Fitting a minibinder to a CinA family protein

How do you cover a surface that is partly oily and partly polar? This site on a CinA family protein from Pseudomonadota combines hydrophobic side chains, an exposed strand edge and charged helix residues. A binder has to bury the greasy parts while compensating any polar groups it strips of water.

The target sequence is: MAQSLDQTAKQLGEILLSSGLHLATAESCTAGLISMTLAAVENSGNFYTSGFVTYSENAKIRLLGVRPSTLEQHTAVSEQTVREMAQGACARSGEPVGLSISGYAGPDGGEDGTPAGTIWFGWVLPNGRDYAECHQFSGDPKSVMEQGAQFALEGLIKRLQLPVE

The 86-residue starting minibinder is: LKVGPDDYVEVVLVKAKDGNGLVKVSVQAKNPDGEVQDELVLWDAEEEDEPVINLEQMFDVSEKIMALFKKFPDKGNLVAIKPDNR

The predicted pose of the binder on its target:
């Protein structure tokens, strides 16, 4: 990683501020790390006012509107779930930009054999497009959480800099 | 943190009055009317030598949040961002 987590959050904040956009987040495995990182940025009240931290499947359904069938068919750590989490964060907050993260920080992976360090990411952009990626990070749970948070913020920066159709 | 059967759990991030930075992180148990029933302060800038939260402190807070969520998995967890009124 070329930047620290706080530097990446500052960069994202500058982009959001210059575009007049607000971000809503939906975290699971990072348990508020992304929210605290964003909230600690100067002027963050002007780009980040809404977040969700959900641990259980029921919390994802109730708070973010994740479909029960998605969780049954694909589990909480899946492309479909993070797309719905990020879309849910936008829908429930009224914000145009969404970010979600769900995965296994460790030391245990998924009961289905998914390795620890596996994290899915969801992004919703102002034009309504959404994206998802999966990555497997090495290291202890704290390192996985840090890498996941960094990748989530970098991924949003990259996508916000894409041409709008 | 005491969580009643109808309560929900909320992570509360308190911002400095000027909007520059985070001054407190807590977890609140709230009843359905939104009244705070109990609060557990996880980090407070006024109790630190350095008033800016660092990554190690954020990890510590996240571990405590996760432990609470494992204890109350179905209570739901919103992040509320509030101005500092201290």
């Amino acid at each position: 990683m070329a930047q620290s987590l706080d530097q990446t959050a500052k960069q994202l904040g500058e982009i959001l501020l210059s575009s007049g956009l607000h971000l809503a987040t939906a975290e699971s495995c990072t348990a508020g790390l992304i929210s605290m990182t964003l909230a600690a940025v100067e002027n963050s009240g002007n780009f980040y006012t809404s977040g969700f931290v959900t641990y259980s499947e029921n919390a994802k359904i109730r708070l973010l509107g994740v479909r029960p069938s998605t969780l049954e068919q694909h589990t909480a750590v899946s492309e479909q779930t993070v797309r719905e989490m990020a879309q849910g964060a936008c829908a429930r907050s009224g914000e145009p930009v969404g970010l979600s993260i769900s995965g296994y920080a460790g030391p245990d992976g998924g009961e289905d054999g998914t390795p620890a360090g596996t994290i899915w990411f969801g992004w919703v952009l102002p034009n309504g497009r959404d994206y998802a990626e999966c990555h497997q990070f090495s290291g202890d749970p704290k390192s996985v959480m840090e890498q996941g948070a960094q990748f989530a913020l970098e991924g949003l920066i990259k996508r916000l800099q894409l041409p709008v159709e | 943190l005491k969580v009643g059967p109808d309560d929900y759990v909320e992570v509360v991030l308190v911002k400095a009055k000027d909007g520059n930075g985070l001054v407190k992180v807590s977890v609140q148990a709230k009843n359905p009317d939104g009244e705070v029933q109990d609060e557990l302060v996880l980090w407070d800038a006024e109790e630190e030598d350095e008033p800016v939260i660092n990554l190690e402190q954020m990890f510590d807070v996240s571990e405590k949040i996760m432990a609470l969520f494992k204890k109350f998995p179905d209570k739901g967890n919103l992040v509320a961002i509030k101005p500092d009124n201290r």

All structures and outcomes here are computed, not measured. Each mutant is built on the best design so far and compared with it.

Is Gly21→Trp with Met58→Tyr predicted to bind more strongly, more weakly or the same? Far more weakly. Binder Met58 originally lies against target Leu33, Met36 and Thr37, while loop residue Gly21 grazes target Ala40. The mutant cannot be placed reliably, so crowding by the two rings is only a guess.

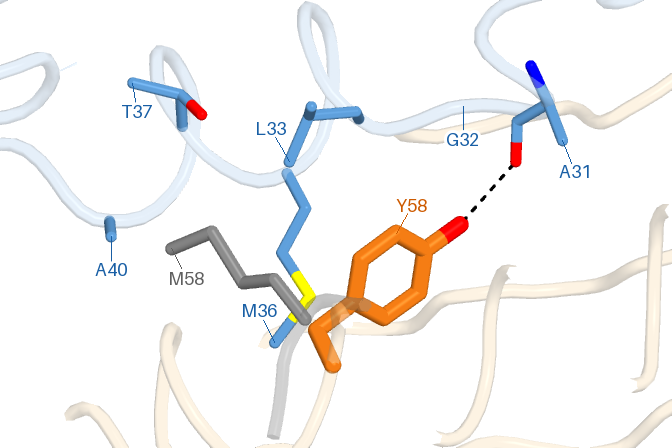
Met58→Tyr near target Leu33, Met36 and Thr37, with the old side chain gray, the new one orange and target residues blue. In every panel, a dashed line is a polar contact in that particular model; the text goes by what most predictions agree on, which may be fewer bonds.

Do Met66→Trp, Asp74→Ser and Gly76→Leu improve or worsen predicted binding? They worsen it. The tryptophan keeps methionine's contacts and adds target Ser28, and the leucine meets target Leu63. But the binder loop gives up Asp74's hydrogen bonds to target Ser56 and Arg62, which may outweigh the extra packing.

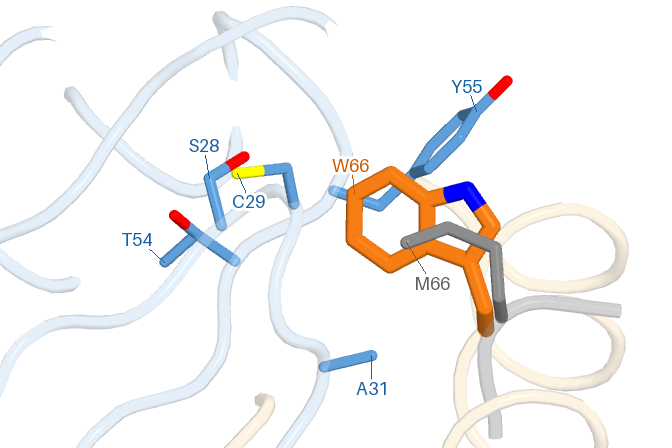
Met66→Trp beside target Ser28, Cys29, Ala31 and Tyr55.

Is the mutant with Lys15→Tyr, Phe59→Asp and Asn77→Leu a worse predicted binder? Yes, far worse. Binder Lys15's hydrogen bonds to target Ala39 and Ser44 vanish, and the aspartate sits close to target Glu146, where like charges probably repel. The leucine keeps the backbone bond to target Val53 but loses the packing there.

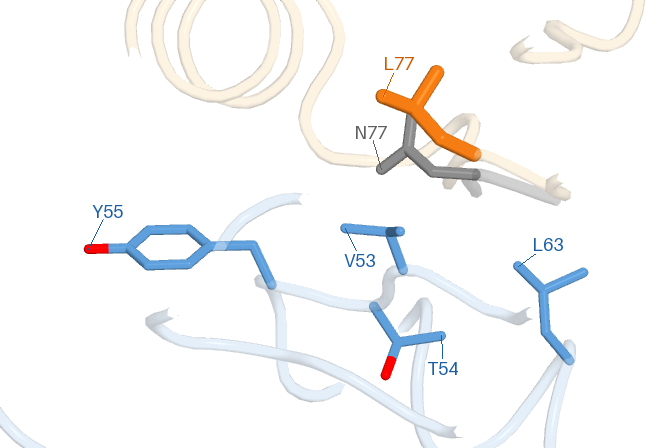
Asn77→Leu near target Val53, Thr54 and Tyr55.

Where does Met58→Phe with Val61→Ser fall: stronger, weaker or unchanged? Predicted binding is unchanged. The ring trades target Leu33 for Ala40, and both new helix residues still touch target Met36, which may explain the tolerance. Neither is carried forward.

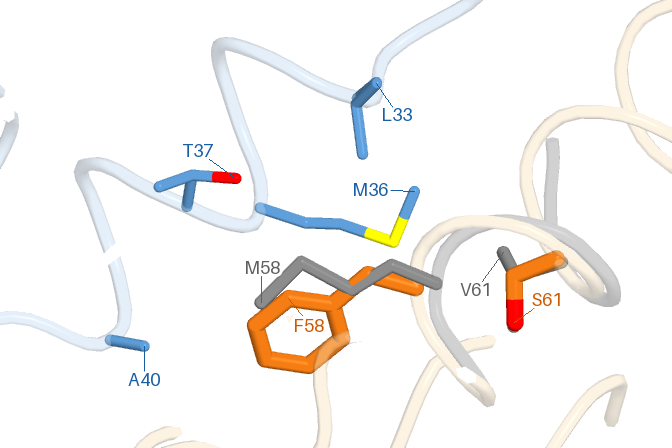
Met58→Phe and Val61→Ser with target Leu33, Met36, Thr37 and Ala40.

Do Phe59→Trp and Gly76→Tyr help or hurt? They hurt modelled binding. The tyrosine gains a hydrogen bond to target Arg62, but the tryptophan touches only Lys142 of the target's Lys142 and Glu146 pair. Binder Ile65 also leaves target Ala31, so the added bulk may unsettle the helix.

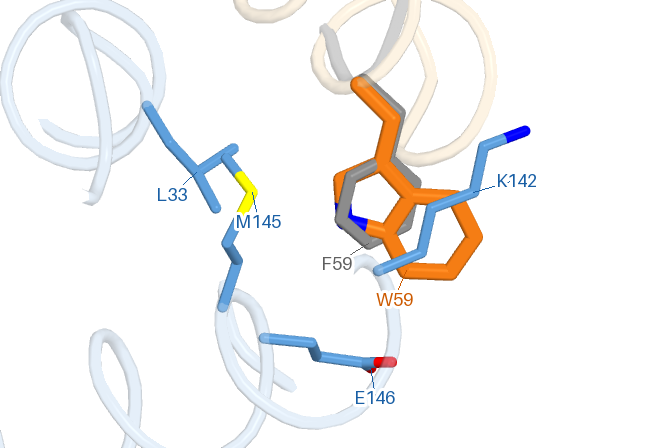
Phe59→Trp near target Leu33, Lys142, Met145 and Glu146.

Would Ile53→Glu, Glu56→Phe and Asp74→Met be expected to bind worse? Yes, worse. The first two new side chains find no lasting partner. The methionine rests on target Asn58 but drops aspartate's hydrogen bonds to target Ser56 and Arg62, a plausible cost.

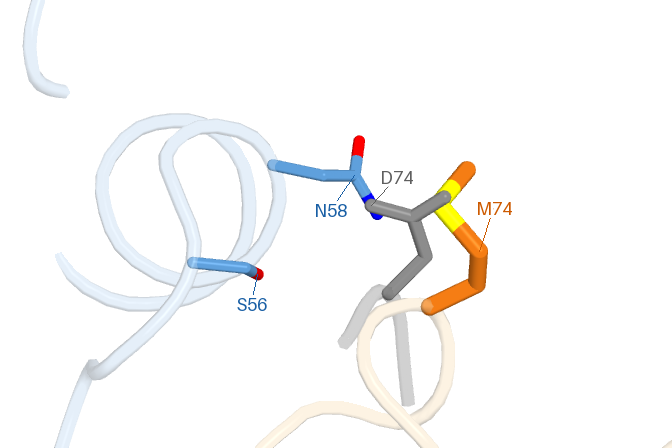
Asp74→Met beside target Ser56 and Asn58.

Stronger, weaker or no change: what is predicted for Asn77→Phe with Val79→Arg? Stronger. Both sit on the binder's fourth strand and keep their backbone bonds, to target Val53 and Gly51 respectively. The arginine also reaches target Ser35 and Tyr48 and hydrogen-bonds to the backbone of target Thr49 and Ser50. This comparison cannot divide the credit, and both replacements enter the best design so far.

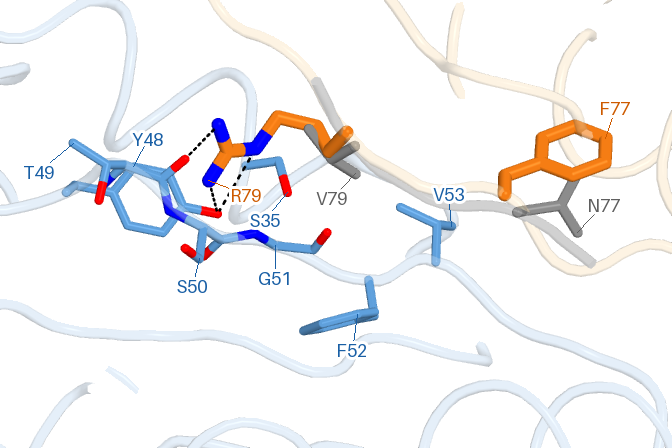
Asn77→Phe and Val79→Arg with target Ser35 and Tyr48 through Val53.

Do Leu22→Met, Ser62→Val and Phe69→Leu raise or lower predicted affinity? They lower it. Valine has no hydroxyl to continue serine's bonds to the backbone of target Thr30 and Ala31, and it leans on target Leu33 and Met145 instead. The methionine loses target Ala40, while the leucine retains only target Tyr55 from the ring's broad footprint.

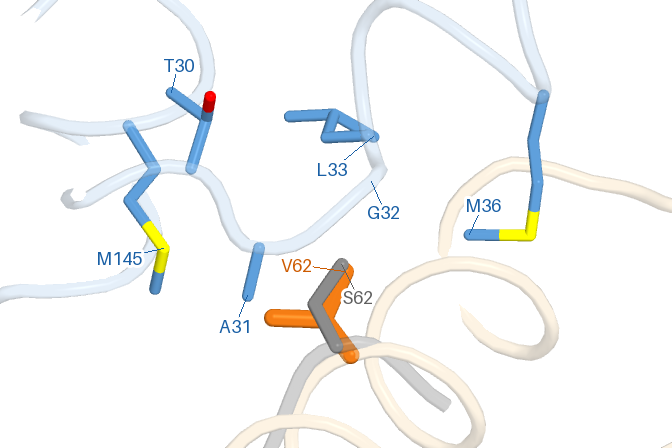
Ser62→Val near target Thr30, Ala31, Leu33 and Met145.

Does Asn20→Tyr with Phe59→Arg bind worse than the best design so far? Yes, it is predicted to. The tyrosine touches target Glu42 as asparagine did. The arginine forms a salt bridge with target Glu146 but leaves target Leu33 and Lys142, suggesting that a charge pair poorly repays the lost packing.

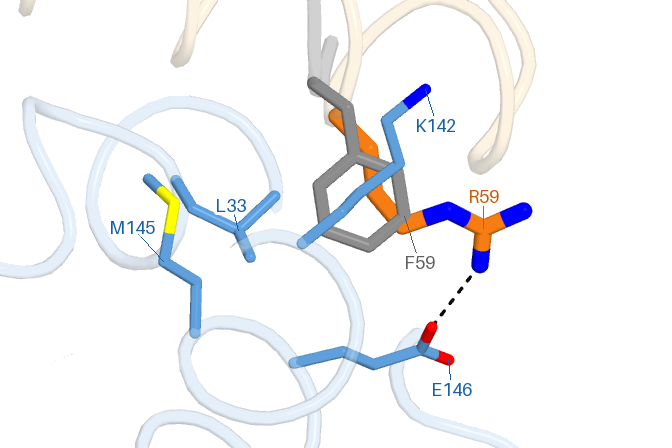
Phe59→Arg near target Leu33, Lys142 and Glu146.

How would you class Lys15→Val, Leu22→Tyr and Asp74→Asn: stronger, weaker or unchanged? Much weaker, by prediction. The tyrosine preserves leucine's contacts, but valine cannot make lysine's hydrogen bonds to target Ala39, Val41 and Ser44. The asparagine also loses the bond that binder Asp74 now makes to target Asn58. These polar losses are likely contributors.

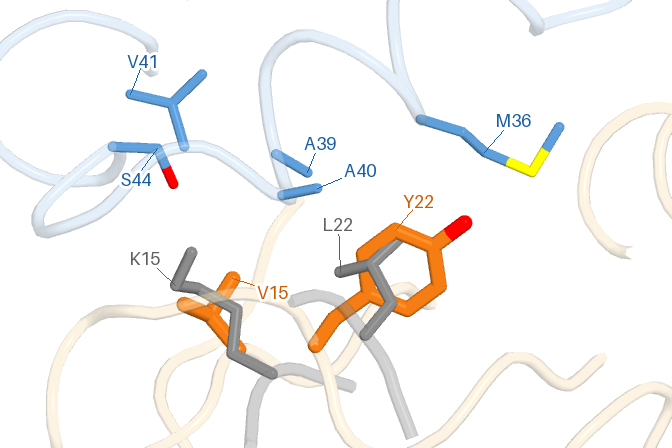
Leu22→Tyr and Lys15→Val with target Met36, Ala39, Val41 and Ser44.

Do Asn20→His, Leu22→Met and Phe77→Ile improve or worsen computed binding? They worsen it greatly. The histidine only brushes target Glu42, the methionine loses target Ala40, and binder Gly21 between them loses its backbone bond to that alanine. The isoleucine keeps its hold on target Val53. A disturbed loop may contribute, though the contacts hardly explain so large a drop.

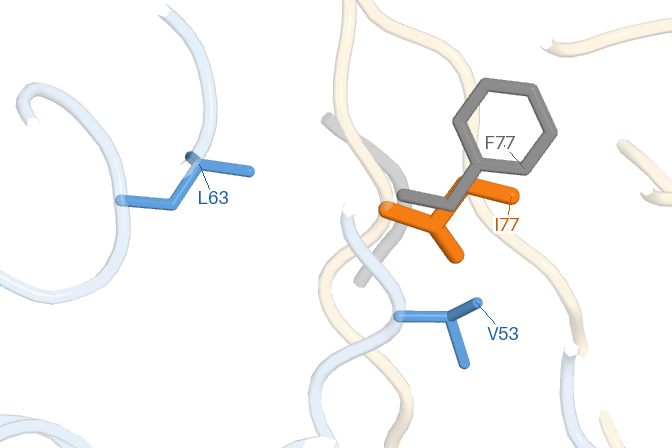
Phe77→Ile beside target Val53 and Leu63.

Is the mutant with Gly19→Asp, Phe59→Tyr and Ser62→Ala expected to bind worse? Yes, worse. The aspartate adds hydrogen bonds along target Asn43 to Gly45, and the tyrosine adds one to target Glu146. Meanwhile, serine's bonds disappear and binder Arg79 loses its backbone pairing with target Gly51. These mixed changes point to no single cause.

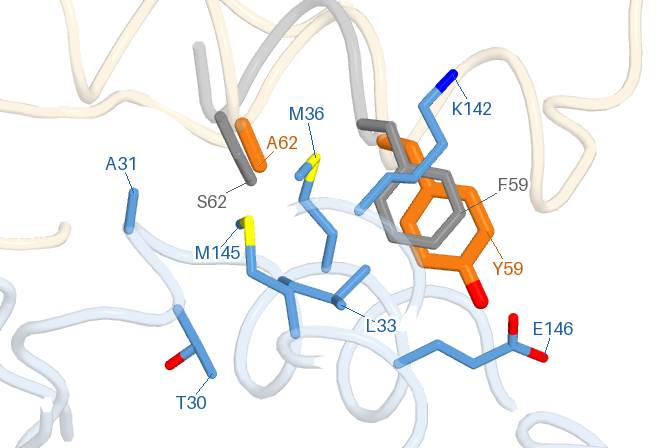
Ser62→Ala and Phe59→Tyr with target Thr30, Ala31, Leu33 and Glu146.

Does Glu56→Met with Met58→Gln come out stronger, weaker or the same? Weaker in predicted binding. Binder Glu56's salt bridge to target Lys142 goes, although binder Asp60 takes up that partner. The glutamine keeps target Met36 but loses Leu33 and Thr37, perhaps because an amide suits this largely oily patch poorly.

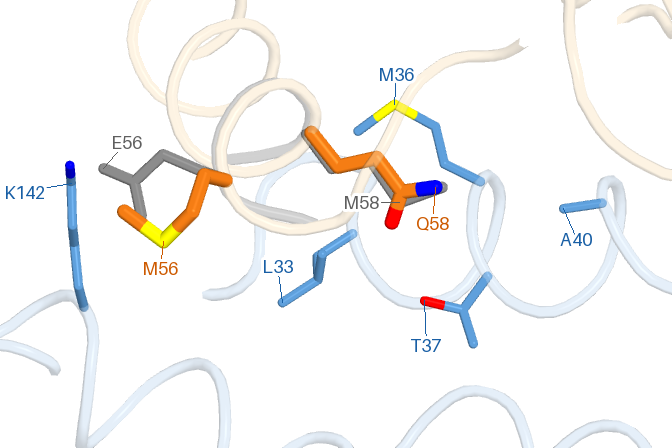
Met58→Gln and Glu56→Met with target Leu33, Met36, Thr37 and Lys142.

Do Lys15→Val and Gly21→Ile help or harm modelled binding? They harm it. Lysine's hydrogen bonds are lost again, and the isoleucine presses on target Ala40 and Val41 in place of glycine's backbone bond to Ala40. Binder Asn20 finds new backbone bonds to target Asn43 and Ser44, apparently too little to compensate.

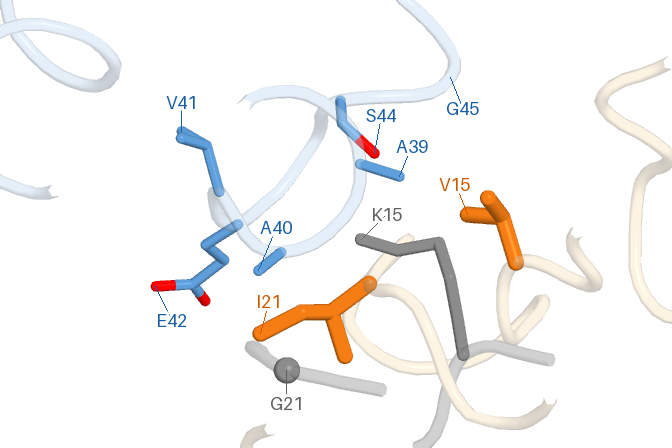
Lys15→Val and Gly21→Ile near target Ala39, Ala40, Val41 and Ser44.

Is Arg79→Val alone predicted to bind worse? No, better, and it is kept. Valine gives up the bonds to target Thr49 and Ser50 but retains packing on target Ser35 and pairing with Gly51, while binder Ile81 gains target Thr49. Valine's preference for strands may help. The design now differs from the start only by Asn77→Phe, which isolates that replacement as favorable, though its contacts do not show why.

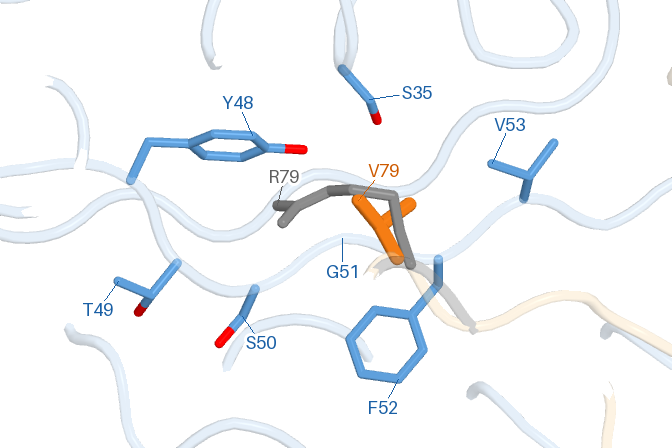
Arg79→Val with target Ser35, Thr49, Ser50 and Gly51.

Are Val11→Ile, Phe59→Leu and Phe69→Leu predicted to make binding stronger, weaker or no different? Stronger, and all three carry forward. On the binder's first strand, the longer isoleucine reaches target Val53, where valine had no steady contact. Binder Leu59 keeps target Leu33 and Lys142 and exchanges Glu146 for Met145, plausibly a better hydrophobic match. Binder Leu69 covers target Val53, Thr54 and Tyr55 as the ring did. It also appeared in an earlier losing combination, so the credit belongs to the set.

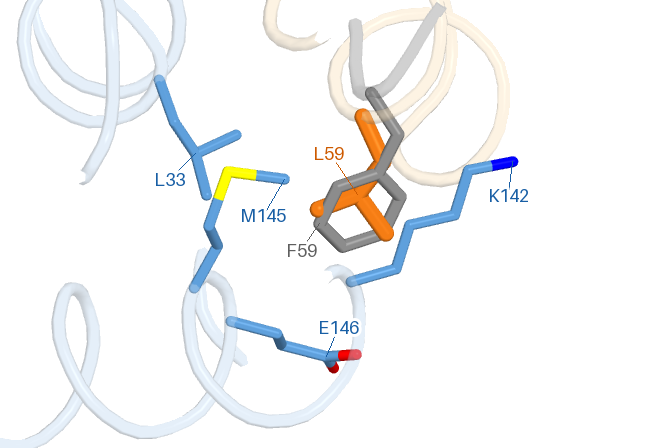
Phe59→Leu near target Leu33, Lys142, Met145 and Glu146.

Does Ser62→Ala by itself improve or worsen predicted binding? Neither; it looks neutral, and serine stays. Alanine still touches target Met145 but forfeits hydrogen bonds to the backbone of target Thr30, Ala31 and Leu33. Those bonds may only just repay the cost of taking a hydroxyl out of water.

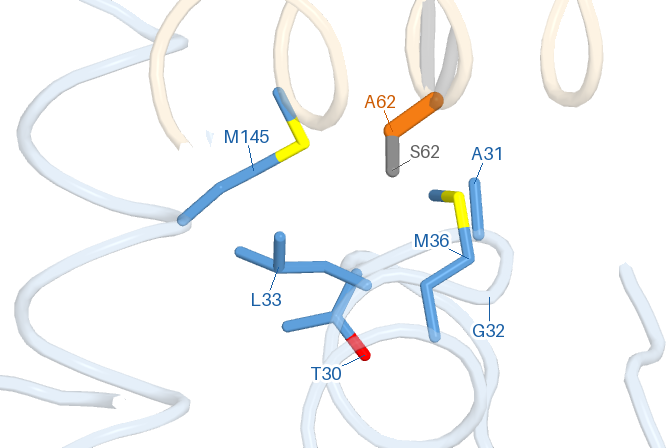
Ser62→Ala near target Thr30, Ala31, Leu33 and Met145.

Is Leu22→Ile expected to bind worse than the best design so far? No, they are comparable, and leucine stays. From the binder loop, both isomers cover target Met36, Ala39 and Ala40, so the branch point seems to matter little.

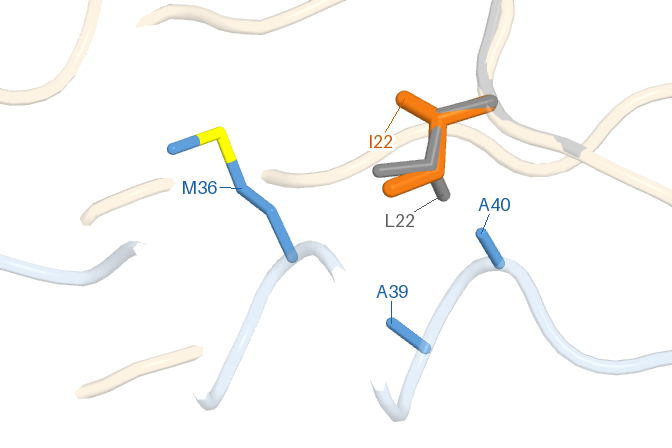
Leu22→Ile beside target Met36, Ala39 and Ala40.

The best design overall carries Val11→Ile, Phe59→Leu, Phe69→Leu and Asn77→Phe. It has a confidently modelled interface and is predicted to bind far better than the start.

Its sequence is: LKVGPDDYVEIVLVKAKDGNGLVKVSVQAKNPDGEVQDELVLWDAEEEDEPVINLEQMLDVSEKIMALLKKFPDKGFLVAIKPDNR

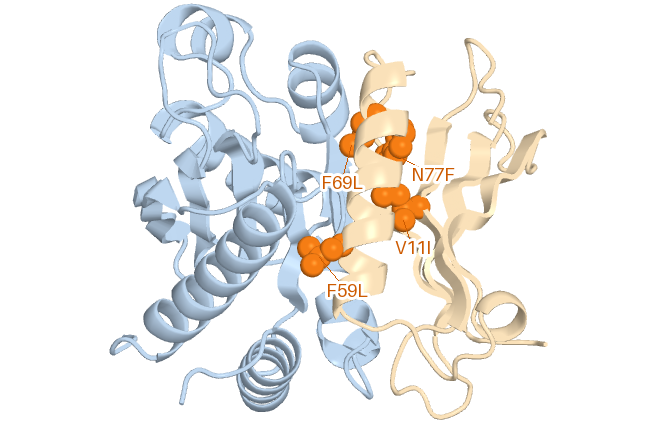
The final complex, with the target pale blue, the binder pale orange and side chains that differ from the start as orange spheres.

Against this target, the predictions favor a binder helix with moderately sized hydrophobic side chains: Met58 on target Leu33 and Met36, Leu59 toward target Met145, and Met66 and Leu69 on target Tyr55. Acidic helix residues pair with target Lys142, and binder position 62 accepts serine or alanine. Along the target's strand edge, the favored pattern is backbone pairing through binder Phe77 and Val79, with binder Ile11 against target Val53.

Around that core, the predictions favor keeping the binder's Lys15 and Asp74 for hydrogen bonds, glycine at 21, and leucine or isoleucine at 22. They discourage charged residues or larger rings at binder position 59, and tyrosine or glutamine at 58, although these warnings, like those about losing Lys15, Gly21 or Asp74, rest on combined replacements. They also favor compact valine over arginine at binder position 79, despite arginine's extra hydrogen bonds.